Changing a helical minibinder against ribosomal protein uS15

The target is small ribosomal subunit protein uS15 from unclassified Elusimicrobiota: MAITKEAKKTIIDEYRANPKDSGSSAVQIAILTRQIENLANHFKAASKDYASRQGLLKMVSRRKQLLNYLKKSSPERYQQIIQKLDLRK

The starting design is an 81-residue minibinder: SEEEEEEVEEIKKFFEGLIEIVRREVKKLKSKEEAEEKVEFFKEVFKEIWEILLRSHGLDPEDFEDAFDEIIEELEEIVSN

Here is the predicted structure of the unmutated complex.
Amino acid sequence: MAITKEAKKTIIDEYRANPKDSGSSAVQIAILTRQIENLANHFKAASKDYASRQGLLKMVSRRKQLLNYLKKSSPERYQQIIQKLDLRK
Amino acid sequence: SEEEEEEVEEIKKFFEGLIEIVRREVKKLKSKEEAEEKVEFFKEVFKEIWEILLRSHGLDPEDFEDAFDEIIEELEEIVSN
């Protein structure tokens, strides 16, 4: 599940909250969301690629950890990211 | 349909692999409380993955809650000993 340098740069530019630290969490969440979507679509076409299951588990776990952190540290930013990425349950 | 059941069975096999990964991670923990917390975290992660995979196959997760309950029961058994 590769993401192009151009797509990654676009995500970084779009989700950067400021040039400091807090933007890196939102950027990572956005990149992970795109990678998760790409891997899920790949699995639909190659359902027996069991090597990809470890990758999917790691990416979803990492995104959940980042979202949990953001929810505690910056609830407004968390809500903005959840809405923008359509991650509501 | 039989095609939908086959797709769900493939997704369940996918989860059997995930459970083994989690089992190895949890066995490294020395505290039962840490193991239980880790399993609760993974239950939330499993729910997200389940919904992602089913929707990517055009399936509604609400139609297969029993299958997901089986997966979660297996995950919970990691900490039952």
């Amino acid at each position: 599940m590769a993401i192009t340098k151009e797509a990654k740069k676009t995500i970084i530019d779009e989700y950067r909250a400021n040039p400091k630290d807090s933007g890196s969490s939102a950027v990572q969440i956005a990149i992970l969301t795109r990678q998760i979507e790409n891997l899920a679509n790949h699995f639909k076409a190659a359902s027996k690629d069991y090597a990809s299951r470890q990758g999917l588990l790691k990416m979803v776990s990492r995104r959940k950890q980042l979202l949990n952190y953001l929810k505690k540290s910056s609830p407004e930013r968390y809500q903005q990211i959840i809405q923008k990425l359509d991650l509501r349950k | 349909s039989e095609e939908e059941e086959e797709e769900v069975e493939e997704i369940k096999k996918f989860f059997e692999g995930l459970i083994e990964i989690v089992r190895r991670e949890v066995k490294k923990l020395k505290s039962k409380e840490e193991a239980e917390e880790k399993v609760e975290f993974f239950k939330e992660v499993f729910k997200e993955i389940w919904e992602i995979l089913l929707r990517s196959h055009g399936l509604d997760p609400e139609d297969f809650e029993d299958a997901f309950d089986e997966i979660i029961e297996e995950l919970e058994e990691i900490v039952s000993n």

The site is a mostly helical surface running from target I36 to N68. Target F43, L56, L57 and V60 offer nonpolar side chains, with basic residues such as K44, R53, R63 and K64 around them. The binder meets this surface with its first two helices. All structures and binding effects here, however plausible, are computed rather than measured. Each variant is built on the best design so far, called the baseline, and compared with it.

Variant 1. I21R, in helix 1, replaces an isoleucine resting on target Q54 and L57, and L53M, in helix 2, replaces a leucine that grazes target F43 and L56. One would expect this variant to bind about as tightly as the baseline, which stays. Binder R21 keeps only the contact with target L57, while M53 settles against target F43 and binder S56 gains target A40. Small losses and gains may cancel.

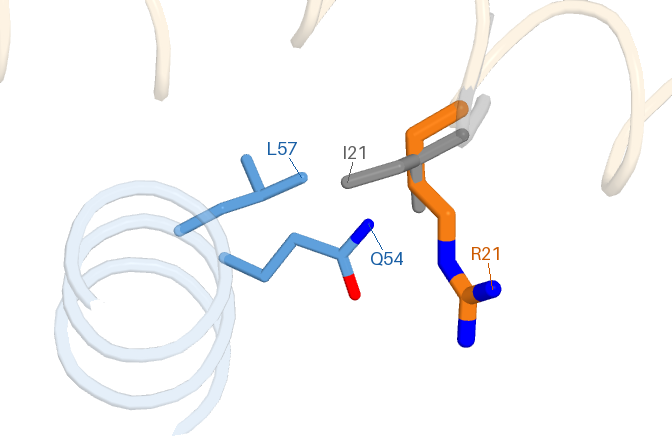
I21R beside target Q54 and L57, with the old side chain gray, the new one orange and target residues blue. These views use one predicted model apiece and draw its polar contacts as dashes; some don't hold up in repeat predictions, and the text doesn't count them.

Variant 2. F46I and I52P alter helix 2, where F46 brushes target L57 and I52 brushes target I36, A40 and R63. The predicted binding call is a loss. Neither new residue holds a contact, and neighbors shift, with binder E48 leaving target V60. Proline lacks the backbone NH needed for helical hydrogen bonding, so it may distort the helix, though F46I could contribute.

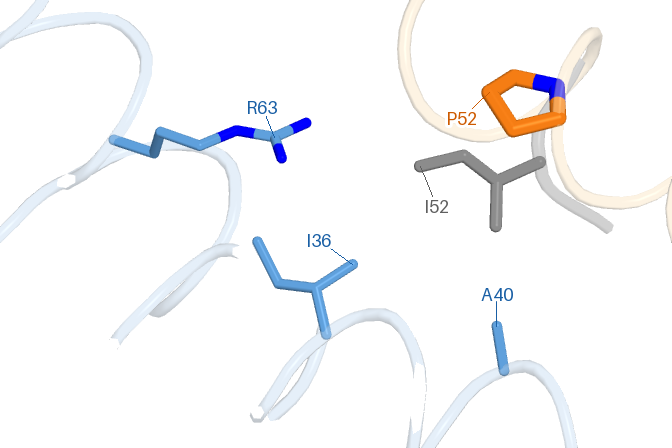
I52P with target I36, A40 and R63.

Variant 3. L18I changes a leucine lying on target R53 and L57, and V45R changes a valine set against target V60, S61 and K64. The model places the pair far below the baseline. No reliable bound arrangement emerges. A long, positive arginine probably fits poorly in the valine's place beside target K64, although the branching of I18 may also hurt.

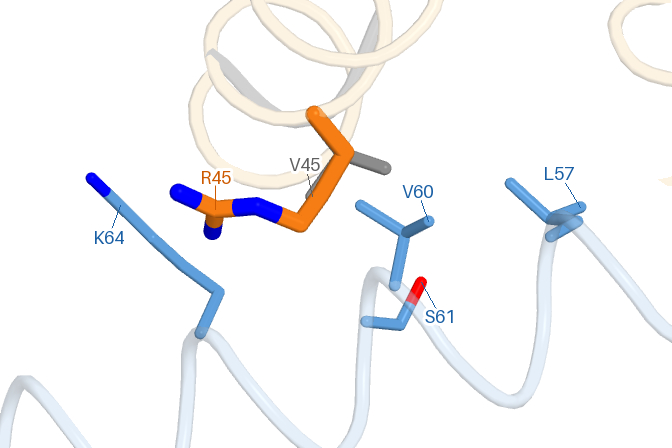
V45R overlaid on the earlier design's pose, with target L57, V60, S61 and K64.

Variant 4. F41L and F42I replace two rings, the first covering target S61, K64 and Q65, the second touching target L57. On this prediction, they would make binding weaker. Both replacements lose steady contact, and binder I21 slips off target L57. The smaller side chains remain nonpolar but apparently lack the reach.

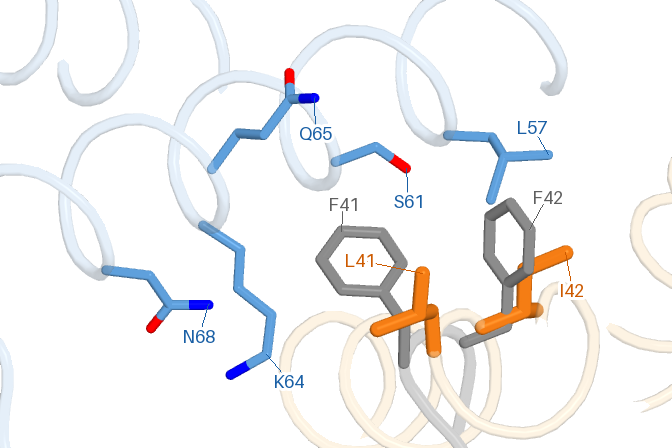
F41L and F42I with target L57, S61, K64, Q65 and N68.

Variant 5. E33K, L53R and S56V come together. Binder E33 has no lasting contact, L53 grazes target F43 and L56, and S56 makes a backbone hydrogen bond with target K44. In the model, this variant may well bind more tightly, and it becomes the baseline. Binder R53 lies against target F43, V56 packs against target A40 and K44, and K33 stays clear. Added packing is a plausible cause, but no change is tested alone.

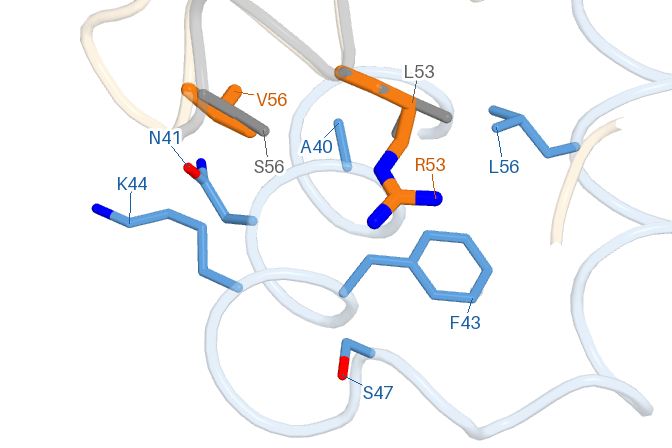
S56V and L53R with target A40, N41, F43, K44, S47 and L56.

Variant 6. K13I replaces a lysine that skims target Y50 and R53, and H57L replaces a histidine resting on target K44. One would expect tighter binding, so both changes join the baseline. Binder I13 sits on target Y50, while the new leucine only brushes target K44. Binder E10 also gains target S47, and I52 gains target E37 and A40. Removing a positive charge near target R53 may help, as may the added packing.

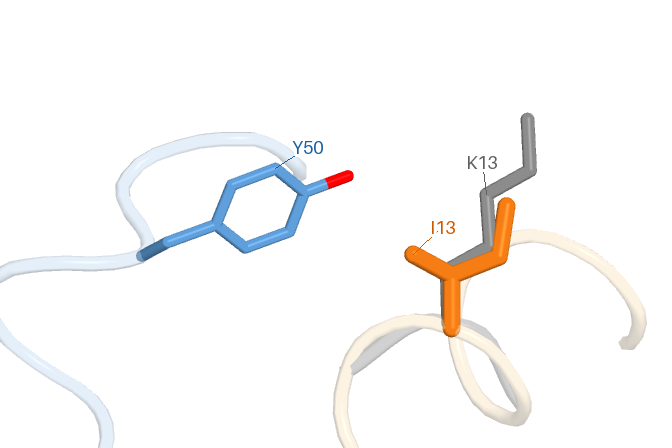
K13I beside target Y50.

Variant 7. I13D replaces the isoleucine on target Y50, and E51D shortens a side chain with no regular partner. The computed binding call is essentially no change, and the baseline stays. Binder D13 leaves Y50 and just reaches target R53, while D51 remains free. Binder E10 trades its contacts with target S47, K48 and Y50 for a hydrogen bond to S47. Nonpolar packing at position 13 thus looks dispensable, perhaps because an acid suits the basic surroundings.

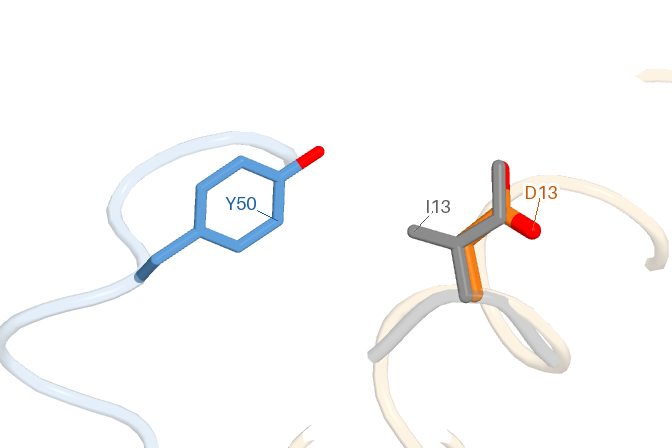
I13D beside target Y50.

Variant 8. E10A, F14L and F41M each shrink a side chain. Binder E10 touches target S47 and K48 and hydrogen-bonds to Y50; F14 lies on target F43, R53 and L56; F41 covers target S61, K64 and Q65. The prediction puts this variant far below the baseline. The model cannot place it with confidence. Losing two rings and a hydrogen bond probably removes too much support, though their shares are unknown.

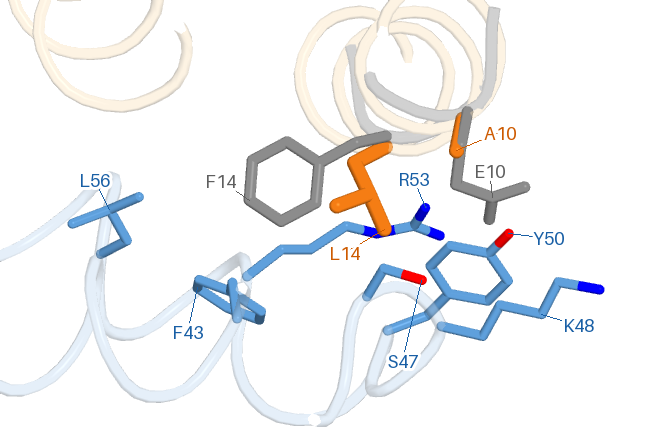
F14L and E10A overlaid on the earlier design's pose, with target F43, S47, K48, Y50, R53 and L56.

Variant 9. I13L, E48V and E51P replace, respectively, the isoleucine on target Y50, a glutamate that touches target V60 and forms a salt bridge with R63, and a glutamate with no stable contact. On this prediction, binding would be much weaker. No convincing complex results. Valine cannot keep the salt bridge and proline may disrupt helix 2, both likelier causes than the mild change at 13.

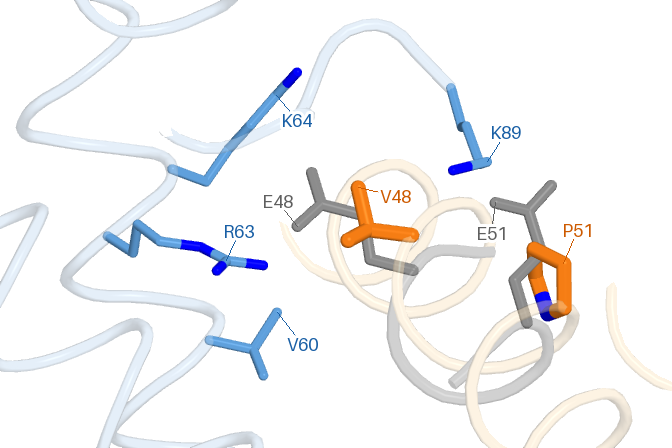
E48V and E51P overlaid on the earlier design's pose, with target V60, R63, K64 and K89.

Variant 10. E10K reverses the charge facing target S47, K48 and Y50, E51I changes a noncontacting residue, and L57A trims a leucine that brushes target K44. The modelled variant may well bind less tightly than the baseline. None of the new residues holds a contact. Binder F14 gains a backbone hydrogen bond with target R53, but I13, I49 and I52 each lose a contact. Repulsion between binder K10 and target K48 is one plausible cause.

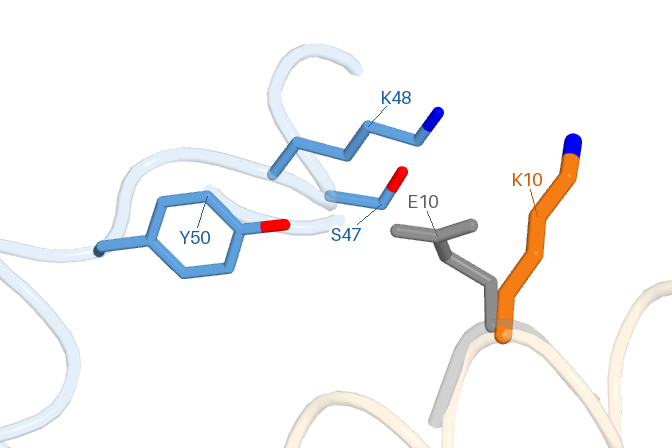
E10K with target S47, K48 and Y50.

Variant 11. E10M replaces the glutamate at target S47, K48 and Y50, and I13D again replaces the isoleucine on Y50. One would expect weaker binding than the baseline's. Binder M10 only skims target S47 and K48, D13 skims target R53, and binder I49 and I52 lose contacts. Since I13D is tolerated in variant 7, suspicion falls on methionine, which lacks glutamate's charge and loses its hydrogen bond.

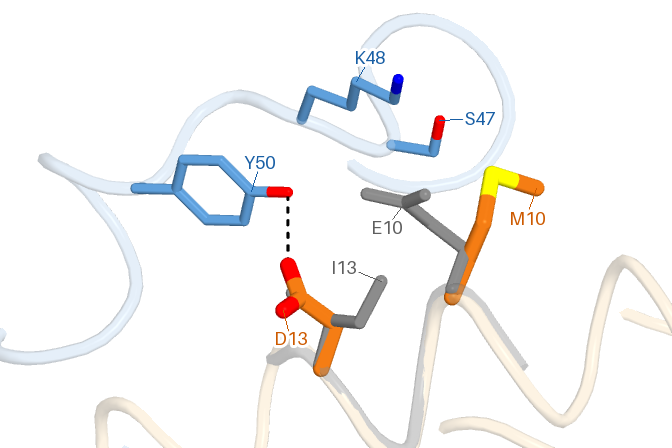
E10M and I13D with target S47, K48 and Y50.

Variant 12. V45A trims the valine against target V60, S61 and K64, E48S replaces the glutamate at target V60 and R63, and R55D reverses a charge with no steady partner. The predicted binding call is a large loss. The binder's placement becomes uncertain. Alanine and serine probably leave target V60 poorly covered and R63 unpaired, although R55D cannot be cleared.

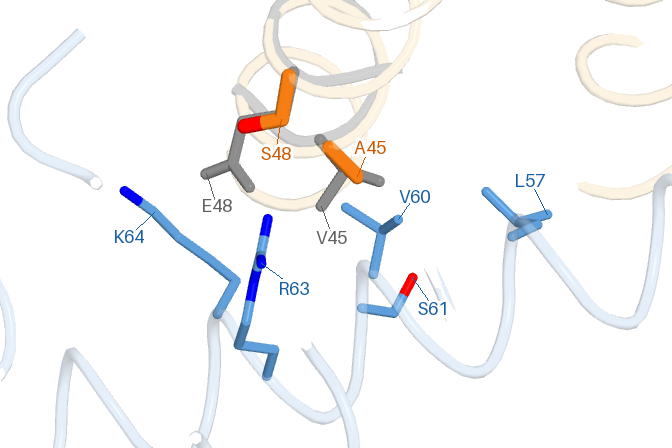
V45A and E48S overlaid on the earlier design's pose, with target L57, V60, S61, R63 and K64.

Variant 13. F15M changes a ring with no lasting target contact, and F42K changes the ring on target L57. The model places the pair roughly level with the baseline, which is kept. Binder M15 stays clear, K42 hydrogen-bonds to target S61, and binder I52 loses target E37 and A40. The new bond may offset lost packing, so position 42 seems not to require a ring.

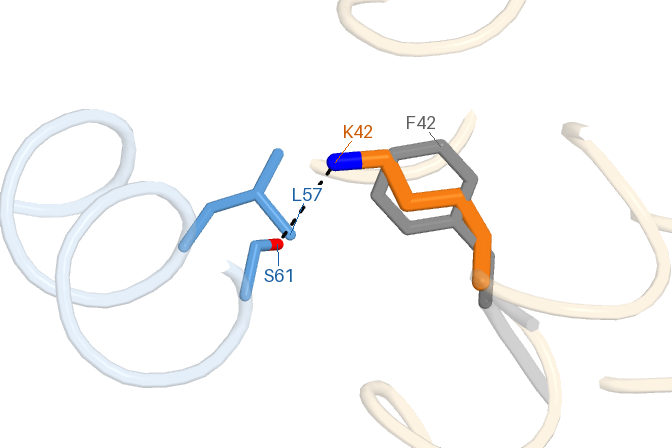
F42K with target L57 and S61.

Variant 14. F41Y adds a hydroxyl to the ring over target S61, K64 and Q65, F42A removes the ring on target L57, and E48D shortens the acid at target V60 and R63. On this prediction, binding would be weaker. Binder Y41 keeps target K64 and hydrogen-bonds to the backbone of S61 and Q65, but A42 holds no contact. Binder D48 switches to target K64, which loses its salt bridge with binder E44. The new hydrogen bonds apparently fail to repay these losses.

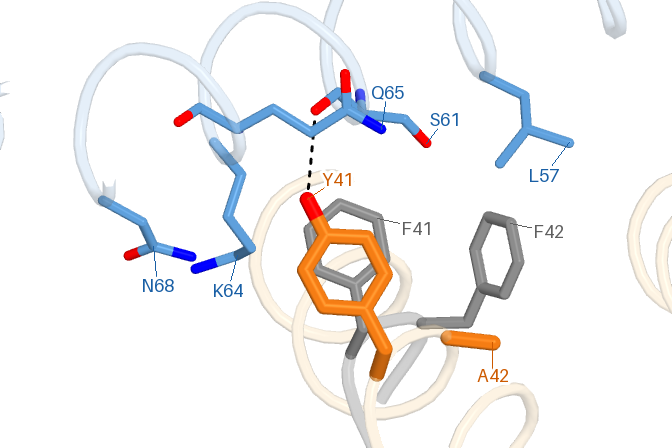
F41Y and F42A with target L57, S61, K64, Q65 and N68.

Variant 15. E44M replaces the glutamate paired with target K64, and I49A trims an isoleucine spanning target L56, L57 and V60. In the model, this variant may well bind far less tightly than the baseline. It finds no dependable position on the target. Losing a salt bridge while opening a gap over the nonpolar patch could explain this, but the effects are not separated.

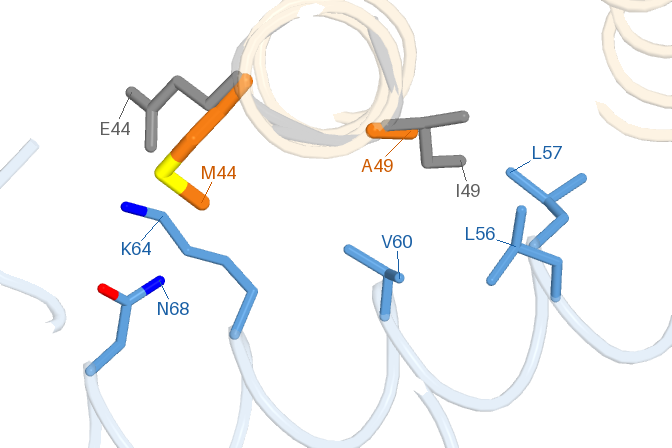
I49A and E44M overlaid on the earlier design's pose, with target L56, L57, V60, K64 and N68.

Variant 16. F42N replaces the ring on target L57, and R53Y replaces the binder arginine on target F43. One would expect much weaker binding than the baseline's. There is no trustworthy complex to inspect, so contacts cannot explain the drop. Asparagine may be too short where phenylalanine and lysine serve, or tyrosine too rigid where leucine, methionine and arginine fit.

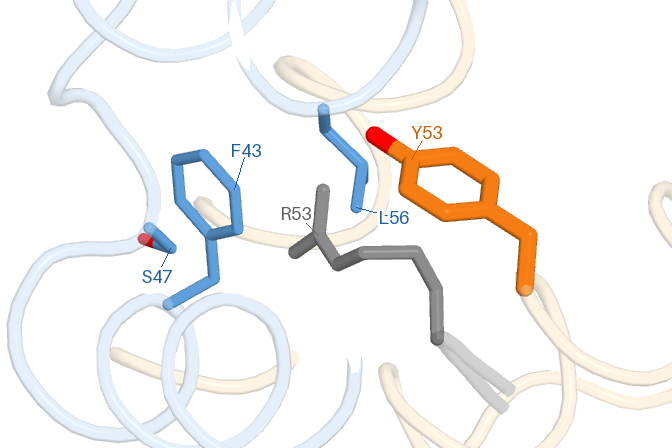
R53Y overlaid on the earlier design's pose, with target F43, S47 and L56.

The best design is variant 6, which carries K13I, E33K, L53R, S56V and H57L and is predicted to bind more tightly than the start: SEEEEEEVEEIKIFFEGLIEIVRREVKKLKSKKEAEEKVEFFKEVFKEIWEIRLRVLGLDPEDFEDAFDEIIEELEEIVSN

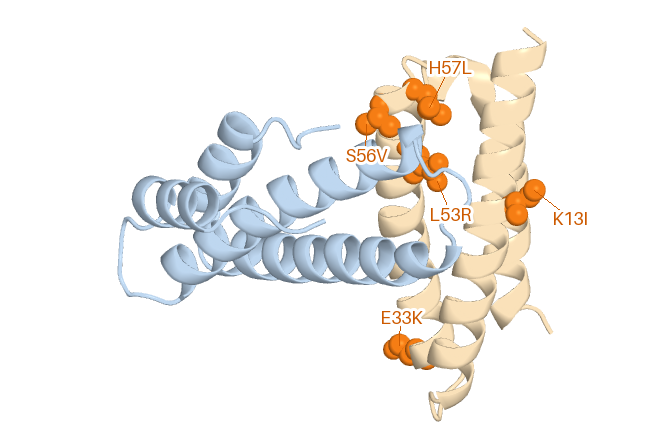
The whole final complex, with the target pale blue, the binder pale orange and side chains that differ from the start as orange spheres.

The predictions favor a nonpolar center bordered by acids, though grouped changes leave each residue's share uncertain. Binder F14, L18, V45 and I49 cover target F43, L56, L57 and V60, and a ring at binder 41 reaches across target S61, K64 and Q65. Glutamates are favored at binder 10, near target K48 and Y50, at 44, facing target K64, and at 48, facing target R63. At the edge, binder I52, V56 and a flexible side chain at 53 add packing around target A40 and F43.

There is some freedom at binder 13, where isoleucine or aspartate serves, at 21, where arginine is tolerated, and at 42, where phenylalanine or lysine reaches the target. The predictions argue against shrinking the central side chains, crowding position 45 with arginine, removing or reversing the bordering acids, and placing proline in helix 2.